# A minibinder against a DUF1722 domain

The binder covered a mostly helical surface of a DUF1722 domain-containing protein from Bacillales, where exposed leucines lay among lysines, glutamines and tyrosines. Nothing was measured in a lab: the structures and the outcomes were all computed.

Target sequence: MRAQLEKRWREEKYAVLFYSQRHYQAIRTYLKNPQANETKLNAIIEEAKQQPLTQGSMQNACAHMWGYFKKYATASESARYKELLLQLTGDAEEMRCFLAQLADKYSVTYLQNSTILQQKSFGKIVDKGYNKNEYD

Starting minibinder, 74 residues: DEDDEDDDDDEFDRLFNPAVRAIFYLQRKARRRGGSPAGERLIRYLKRRLVAADLRGAVEIAAEARRLARERYQ

Backbone model:
């Protein structure tokens, strides 16, 4: 169903962007196809999540999510965002946790439903999933 | 399915985000050359300056980081 495709994409959009802008754009193009199906959408999403994380892809996704808070955030929260953006390492767990807290604080439902910000993804990633080659 | 605020290009995004990218670019080039304590101190200094900077300062820091990457680590 088309509605299921769009719901799946809304939930995974920022996770895909976090890993790969190329896959993010590929999915946007693919979803213009009226024959798009969930099996292929999920395959592209999973391929994106296998890409190595880079500072650039993480920064890009974080900036898109931060846009939801710009008009609400306090000066302290904005300063914290800047600090965390300049400290992106590994899988950016501190930043993702911070953005998830802001999504709850400001009731941003779109981000509350985004899988990249869900707490169970934080508990699975403990500095084992990347090596010391940083593409910062 | 909509991302109507997805591309919110205000002056902060146009000026601050490129400065962040420039500092990380410099950091990556320095580390590919083996890294050094002095190089790491320089990177931390630029990051602290950028957190405190206004948008004019962000532009200047971005330019400095790009110049250093070209001149010191080409």
């Amino acid at each position: 169903m088309r509605a299921q495709l769009e719901k799946r994409w809304r939930e995974e959009k920022y996770a895909v962007l976090f890993y790969s802008q190329r896959h993010y754009q590929a999915i946007r193009t693919y979803l213009k196809n009226p024959q798009a199906n969930e099996t292929k959408l999920n395959a592209i999403i999973e391929e994106a999540k296998q890409q190595p994380l880079t500072q650039g892809s993480m920064q890009n996704a974080c900036a898109h999510m931060w846009g939801y808070f710009k008009k609400y955030a306090t000066a302290s929260e904005s300063a914290r965002y800047k600090e965390l953006l300049l400290q992106l390492t590994g899988d950016a767990e501190e930043m993702r946790c911070f953005l998830a807290q802001l999504a709850d604080k400001y009731s941003v439902t779109y981000l509350q439903n985004s899988t990249i910000l869900q707490q169970k993804s934080f508990g699975k990633i403990v500095d084992k999933g990347y090596n010391k080659n940083e593409y910062d | 399915d909509e991302d109507d605020e997805d591309d919110d290009d205000d002056e902060f995004d146009r000026l601050f985000n490129p400065a962040v990218r420039a500092i990380f670019y410099l950091q990556r080039k320095a580390r590919r050359r083996g890294g050094s304590p002095a190089g790491e101190r320089l990177i931390r200094y630029l990051k602290r300056r950028l957190v405190a900077a206004d948008l004019r300062g962000a532009v200047e820091i971005a330019a400095e980081a790009r110049r250093l990457a070209r001149e010191r680590y080409q």

The binder's acidic N-terminal loop reached target K13, H64 and K70. Its first helix ran past target K70, K82, L85, Q59 and Q55, and its second met target E83 and L86. Each trial made substitutions in the parent, meaning the best design up to that point.

## The helical face

In trial 1, the binder was altered by N17Y, and its predicted grip on the target tightened greatly. N17, in the first helix, had made a hydrogen bond involving backbone with target Q59. The tyrosine instead packed against target A63, Y81 and L85 and hydrogen-bonded to Y81. A large ring with a polar tip probably suited this patch by covering nonpolar surface while satisfying a polar partner. Although binder V20 lost touch with target Q59, this design became the parent.

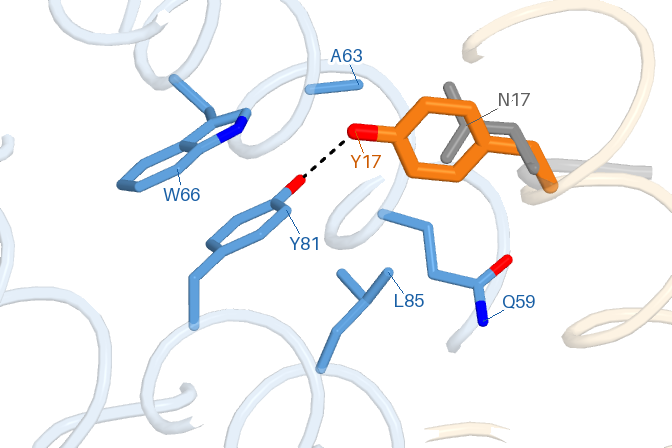
N17Y near target A63, Y81 and L85, with the old side chain gray, the new one orange and target residues blue. Here and below, any dashes link polar atoms that lie close in one sampled model; some don't hold up in repeat predictions, and the text doesn't count them.

When trial 2 put V51Y into the binder, predicted affinity fell sharply. V51, in the second helix, had rested against target K82 and E83. The variant could not be placed reliably, so its contacts were unknown, but a tyrosine may have been too bulky for a space that fitted valine. The parent stayed.

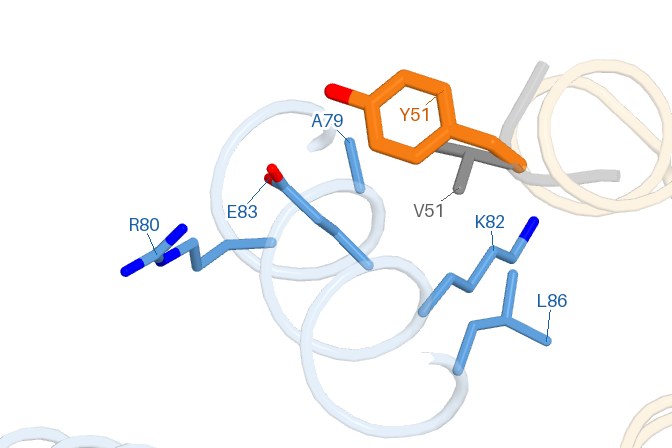
V51Y beside target A79, K82 and E83.

## The N-terminal loop

Trial 3, D3N+R21F, amounted to a downgrade in predicted binding. Binder D3 in the loop had only grazed target K13, as R21 in the first helix had grazed target Q59. Neither replacement kept a steady contact. Losing an acid near a lysine, or a hydrogen-bond donor near a glutamine, could have been responsible. Neither substitution was kept.

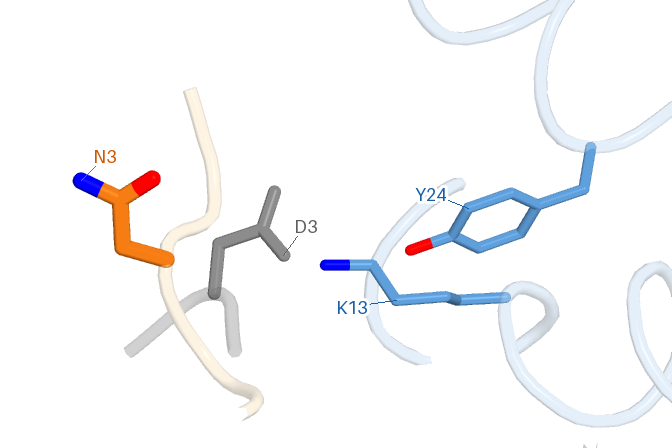
D3N, with target K13 and Y24.

Once D3E+D4L+R32H was applied in trial 4, predicted binding went up. The longer acid, E3, formed a salt bridge with target K13 and packed against K13 and Y110. L4 gave up the aspartate's hydrogen bond to target Y14, settled against target G67 and Y68, and made a backbone hydrogen bond with Y68. The pose shifted, and binder D1 reached target T109.

Position 32, in the first helix, had no steady contact before or after. Extra reach and a nonpolar anchor in the loop were thus the likelier explanation, though no substitution was tested alone. All three were carried forward.

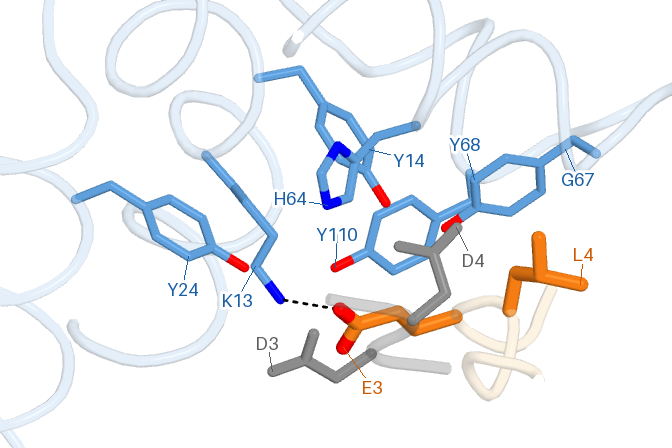
D3E and D4L among target K13, Y14, G67, Y68 and Y110.

I read trial 5, E5D, as a non-event for predicted binding. Neither acid at this loop position held a steady contact with the target, so shortening the side chain while keeping its charge presumably mattered little. The parent retained E5.

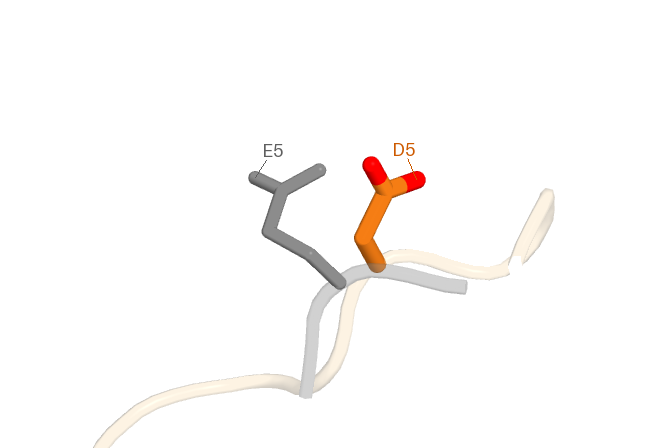
E5D, with no target residue close enough to be drawn.

## The surface around target K70, K82 and L86

Under L4I+F12H+Y17F, in trial 6, the predicted interface became much weaker. In the parent, L4 lay on target G67 and Y68, F12 in the first helix lay on target K70 and K82, and Y17 hydrogen-bonded to target Y81. The variant had no dependable pose. Isoleucine moved the side chain's branch point, histidine offered a more polar ring to the lysines' carbon chains, and phenylalanine lacked the hydroxyl. Any of these could have hurt, and none was kept.

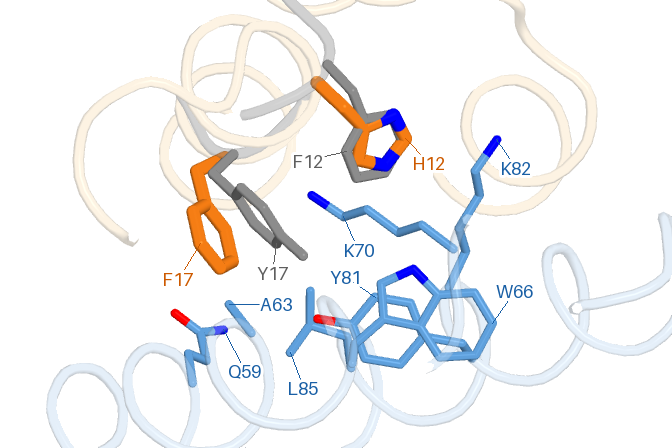
Y17F and F12H, with target K70, Y81, K82 and L85.

In trial 7, the binder was altered by E3D+K47V+L50N, and its predicted grip loosened greatly. E3 had paired with target K13. In the second helix, K47 and L50 had both packed against target L86, with K47 also hydrogen-bonding to its backbone. No convincing complex emerged. Aspartate shortened the acid's reach, valine could not supply that hydrogen bond, and asparagine made a nonpolar contact polar, all plausible costs. The parent stayed.

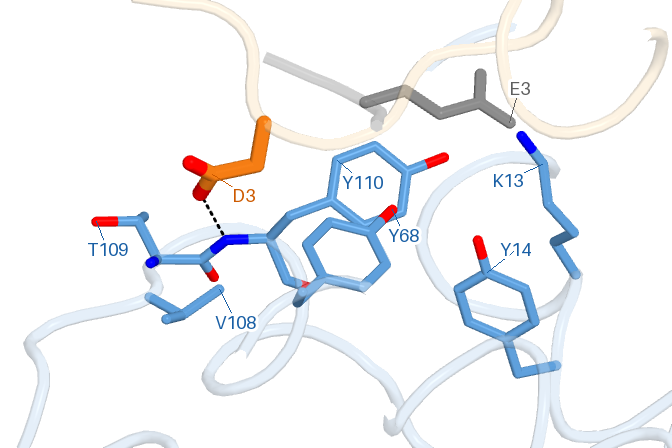
E3D near target K13, Y68 and Y110.

When trial 8 introduced D13Y+F16V+L50Y, predicted affinity dropped steeply. In the first helix, binder D13 had formed a salt bridge with target K70, and F16 had covered target K82 and L85. The substitutions removed that charge, shrank that cover and put a larger side chain where L50 had met target L86. With the variant's placement uncertain, the blame could not be divided. It was set aside.

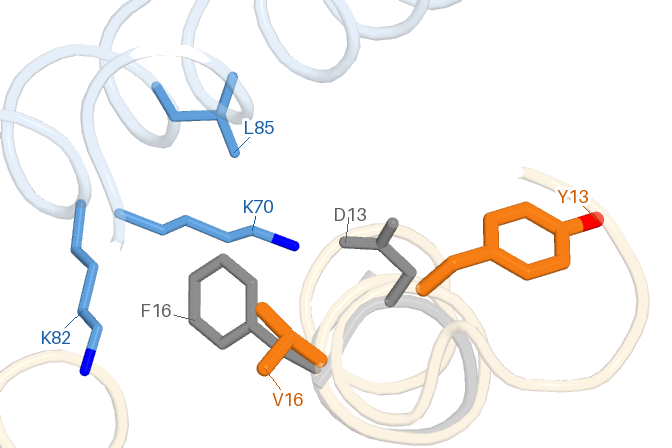
D13Y and F16V near target K70, K82 and L85, with the variant laid onto the parent's pose.

Trial 9, D13F+F24L+K47M, amounted to a major downgrade in predicted binding. Binder F24, farther along the first helix, had packed against target Q55, Q59 and L86, and leucine offered less surface. Phenylalanine could not replace D13's salt bridge with target K70, nor could methionine donate K47's hydrogen bond to target L86. These were only possible causes, since the pose was unresolved. The parent was unchanged.

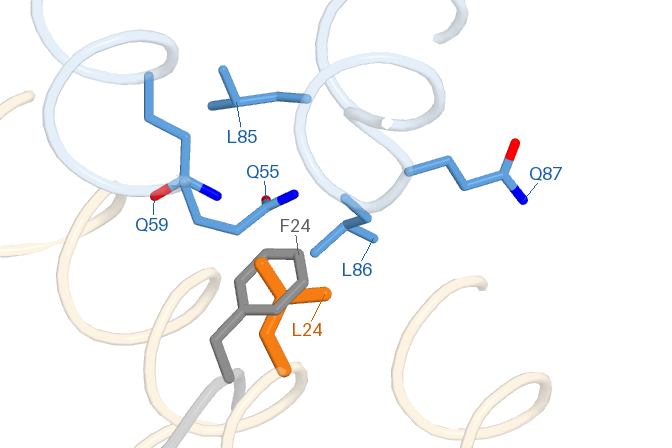
F24L beside target Q55, Q59 and L86.

Once E2W+K47F was applied in trial 10, predicted binding went far down. Binder E2, in the loop, had only brushed target Y68 and Y110, and the variant gave no trustworthy pose. Every variant lacking K47 had now fared badly, consistent with a need for its hydrogen bond to the target L86 backbone, although other substitutions always came along. This pair was dropped.

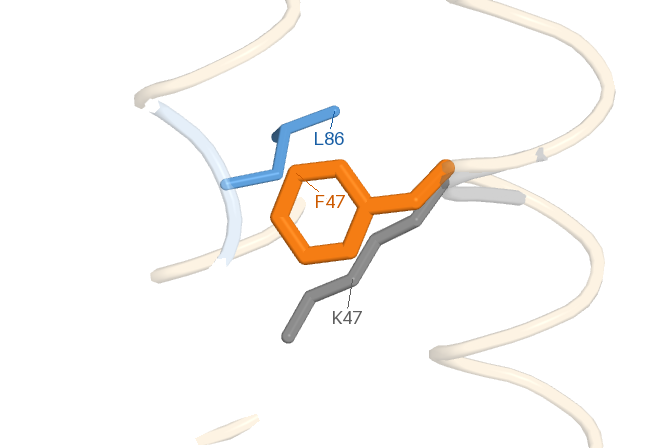
K47F beside target L86, with the variant laid onto the parent's pose.

## The glutamine edge and the neighboring contacts

I read trial 11, F24W+A38E, as a gain for predicted binding. W24 kept the packing against target Q55 and Q59 but no longer touched L86. Nearby, binder Y17 gained packing against target Q59, and binder R21 gained a hydrogen bond to it. Position 38, in the second helix, had no steady contact as either residue. The broader ring may have settled the first helix against the glutamines, though its effect was not isolated. Both substitutions entered the parent.

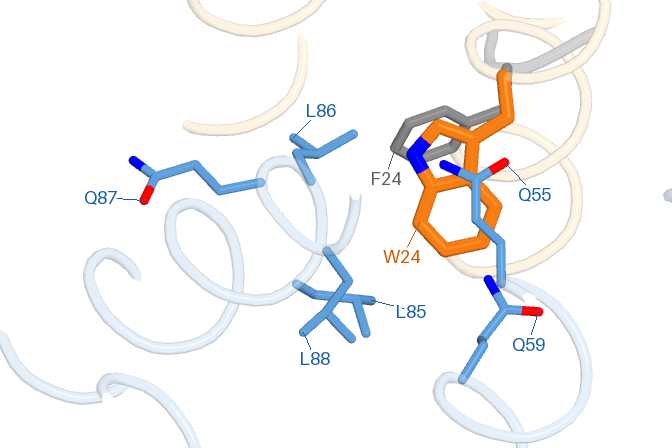
F24W with target Q55, Q59 and L86.

Under E3Q+F16Y+L50I, in trial 12, the predicted interface became far weaker. Uncharged Q3 lost the salt bridge with target K13 and the packing and hydrogen bond with target Y110. Y16 kept target K82 but lost L85, and I50 scarcely reached target L86. Also gone were the hydrogen bonds of binder L4 to target Y68 and binder R21 to target Q59, along with binder V20's packing on L86. Modest changes in charge and shape had apparently unsettled much of the interface. None was retained.

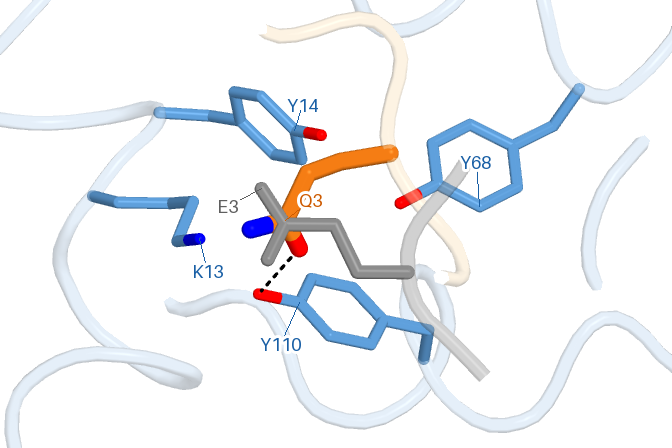
E3Q near target K13 and Y110.

In trial 13, the binder was altered by Y17F+R21Q+V51A, and its predicted grip loosened markedly. The parent's Y17 and R21 had hydrogen-bonded to target Y81 and Q59 respectively, while V51 packed against target A79, K82 and E83. The variant found no reliable placement. The missing hydroxyl, the shorter reach of glutamine or the space left by alanine could each have contributed. The parent stayed.

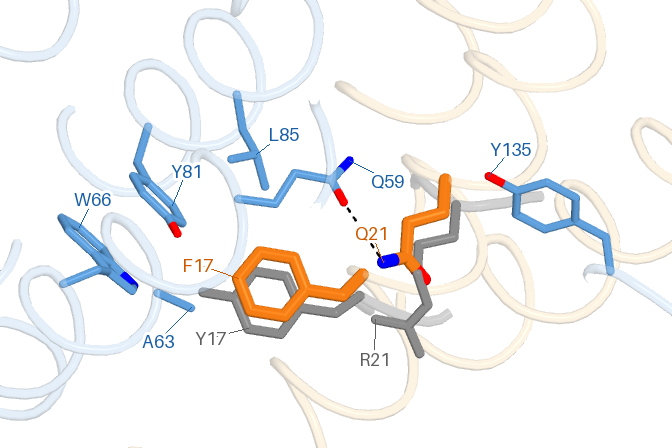
Y17F and R21Q near target Q59, A63, Y81 and L85.

When trial 14 put D1G+L4E into the loop, predicted affinity fell. G1 lost the contact with target T109, and E4 lost those with target G67 and Y68. The pose shifted, and binder E3, though unchanged, lost its salt bridge and packing with target K13 and its packing with Y110. This suggested that the loop's contacts supported one another, perhaps with leucine holding the neighboring acid in place. The pair was not kept.

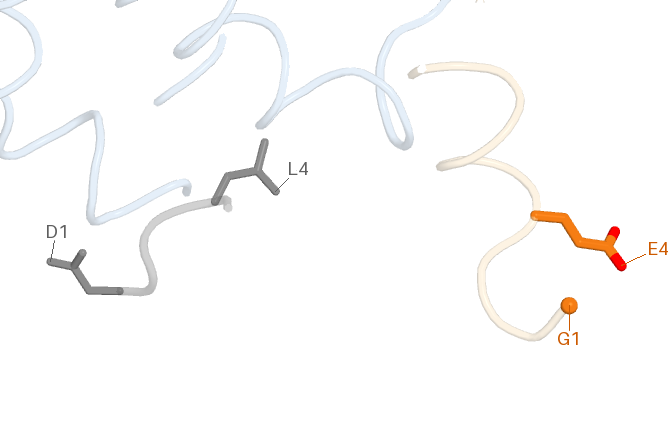
L4E and D1G, with the parent laid onto the new pose and no target residue close enough to be drawn.

Trial 15, Y17M+V51H, amounted to a severe downgrade in predicted binding. Methionine lacked the ring and hydroxyl with which Y17 had engaged target Y81. Histidine put a ring where V51 had fitted against target A79, K82 and E83, recalling the tyrosine in trial 2. The complex was too uncertain to show which mattered more, and the parent stayed.

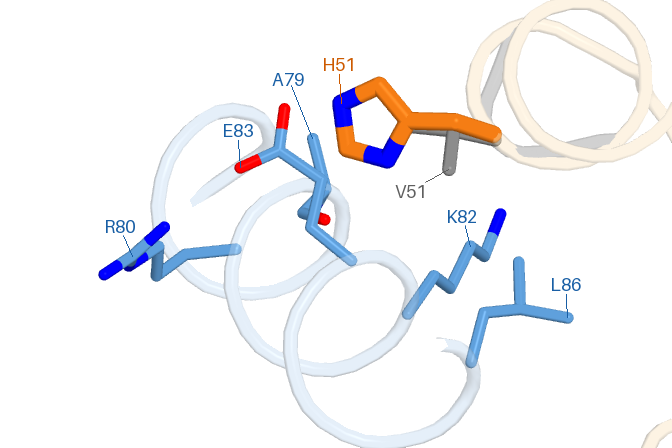
V51H near target A79, K82 and E83, with the variant laid onto the parent's pose.

Once Y17N+Y25W was applied in trial 16, predicted binding went down sharply. N17 packed against target Q59 and regained its backbone hydrogen bond there, but the contacts with target A63, Y81 and L85 vanished. Position 25, in the first helix, made no steady contact either way. As the mirror of trial 1, this pointed to the loss of Y17 as the likely cause. The variant was discarded.

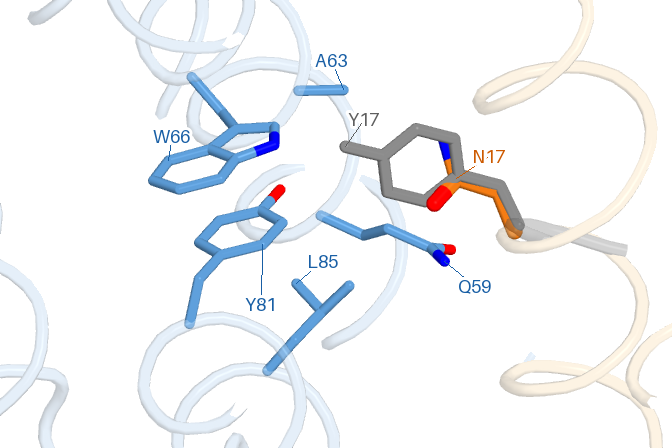
Y17N with target Q59, A63, Y81 and L85.

## What this surface wants from a binder

The best design came from trial 11 and carried D3E+D4L+N17Y+F24W+R32H+A38E. Its interface was modelled with confidence, and its predicted binding was far better than at the start.

Final sequence: DEELEDDDDDEFDRLFYPAVRAIWYLQRKARHRGGSPEGERLIRYLKRRLVAADLRGAVEIAAEARRLARERYQ

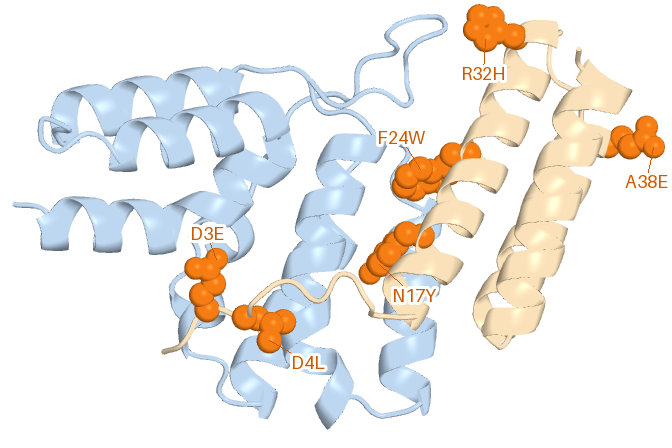
The whole final complex, with the target pale blue, the binder pale orange and side chains that differ from the start as orange spheres.

The predictions most clearly favored tyrosine at binder position 17, covering target A63, Y81 and L85 and hydrogen-bonding to Y81. In the loop, they favored a long acid at position 3 for target K13 and Y110, beside leucine at position 4 for G67 and Y68. At the glutamine edge, they favored tryptophan at 24 and arginine at 21.

The favored designs also kept binder D10 and D13 paired with target K70, phenylalanines at 12 and 16 over target K82, and V20, K47 and L50 around target L86, with a compact valine at 51. Evidence for these residues came mostly from combined substitutions, and D10 and V20 were never varied.

The predictions argued against a ring at binder position 51 and against replacing Y17. Less directly, they discouraged neutralizing the acids facing target K13 and K70, placing an acid at position 4, or giving up the hydrogen bond from binder K47 to the target L86 backbone.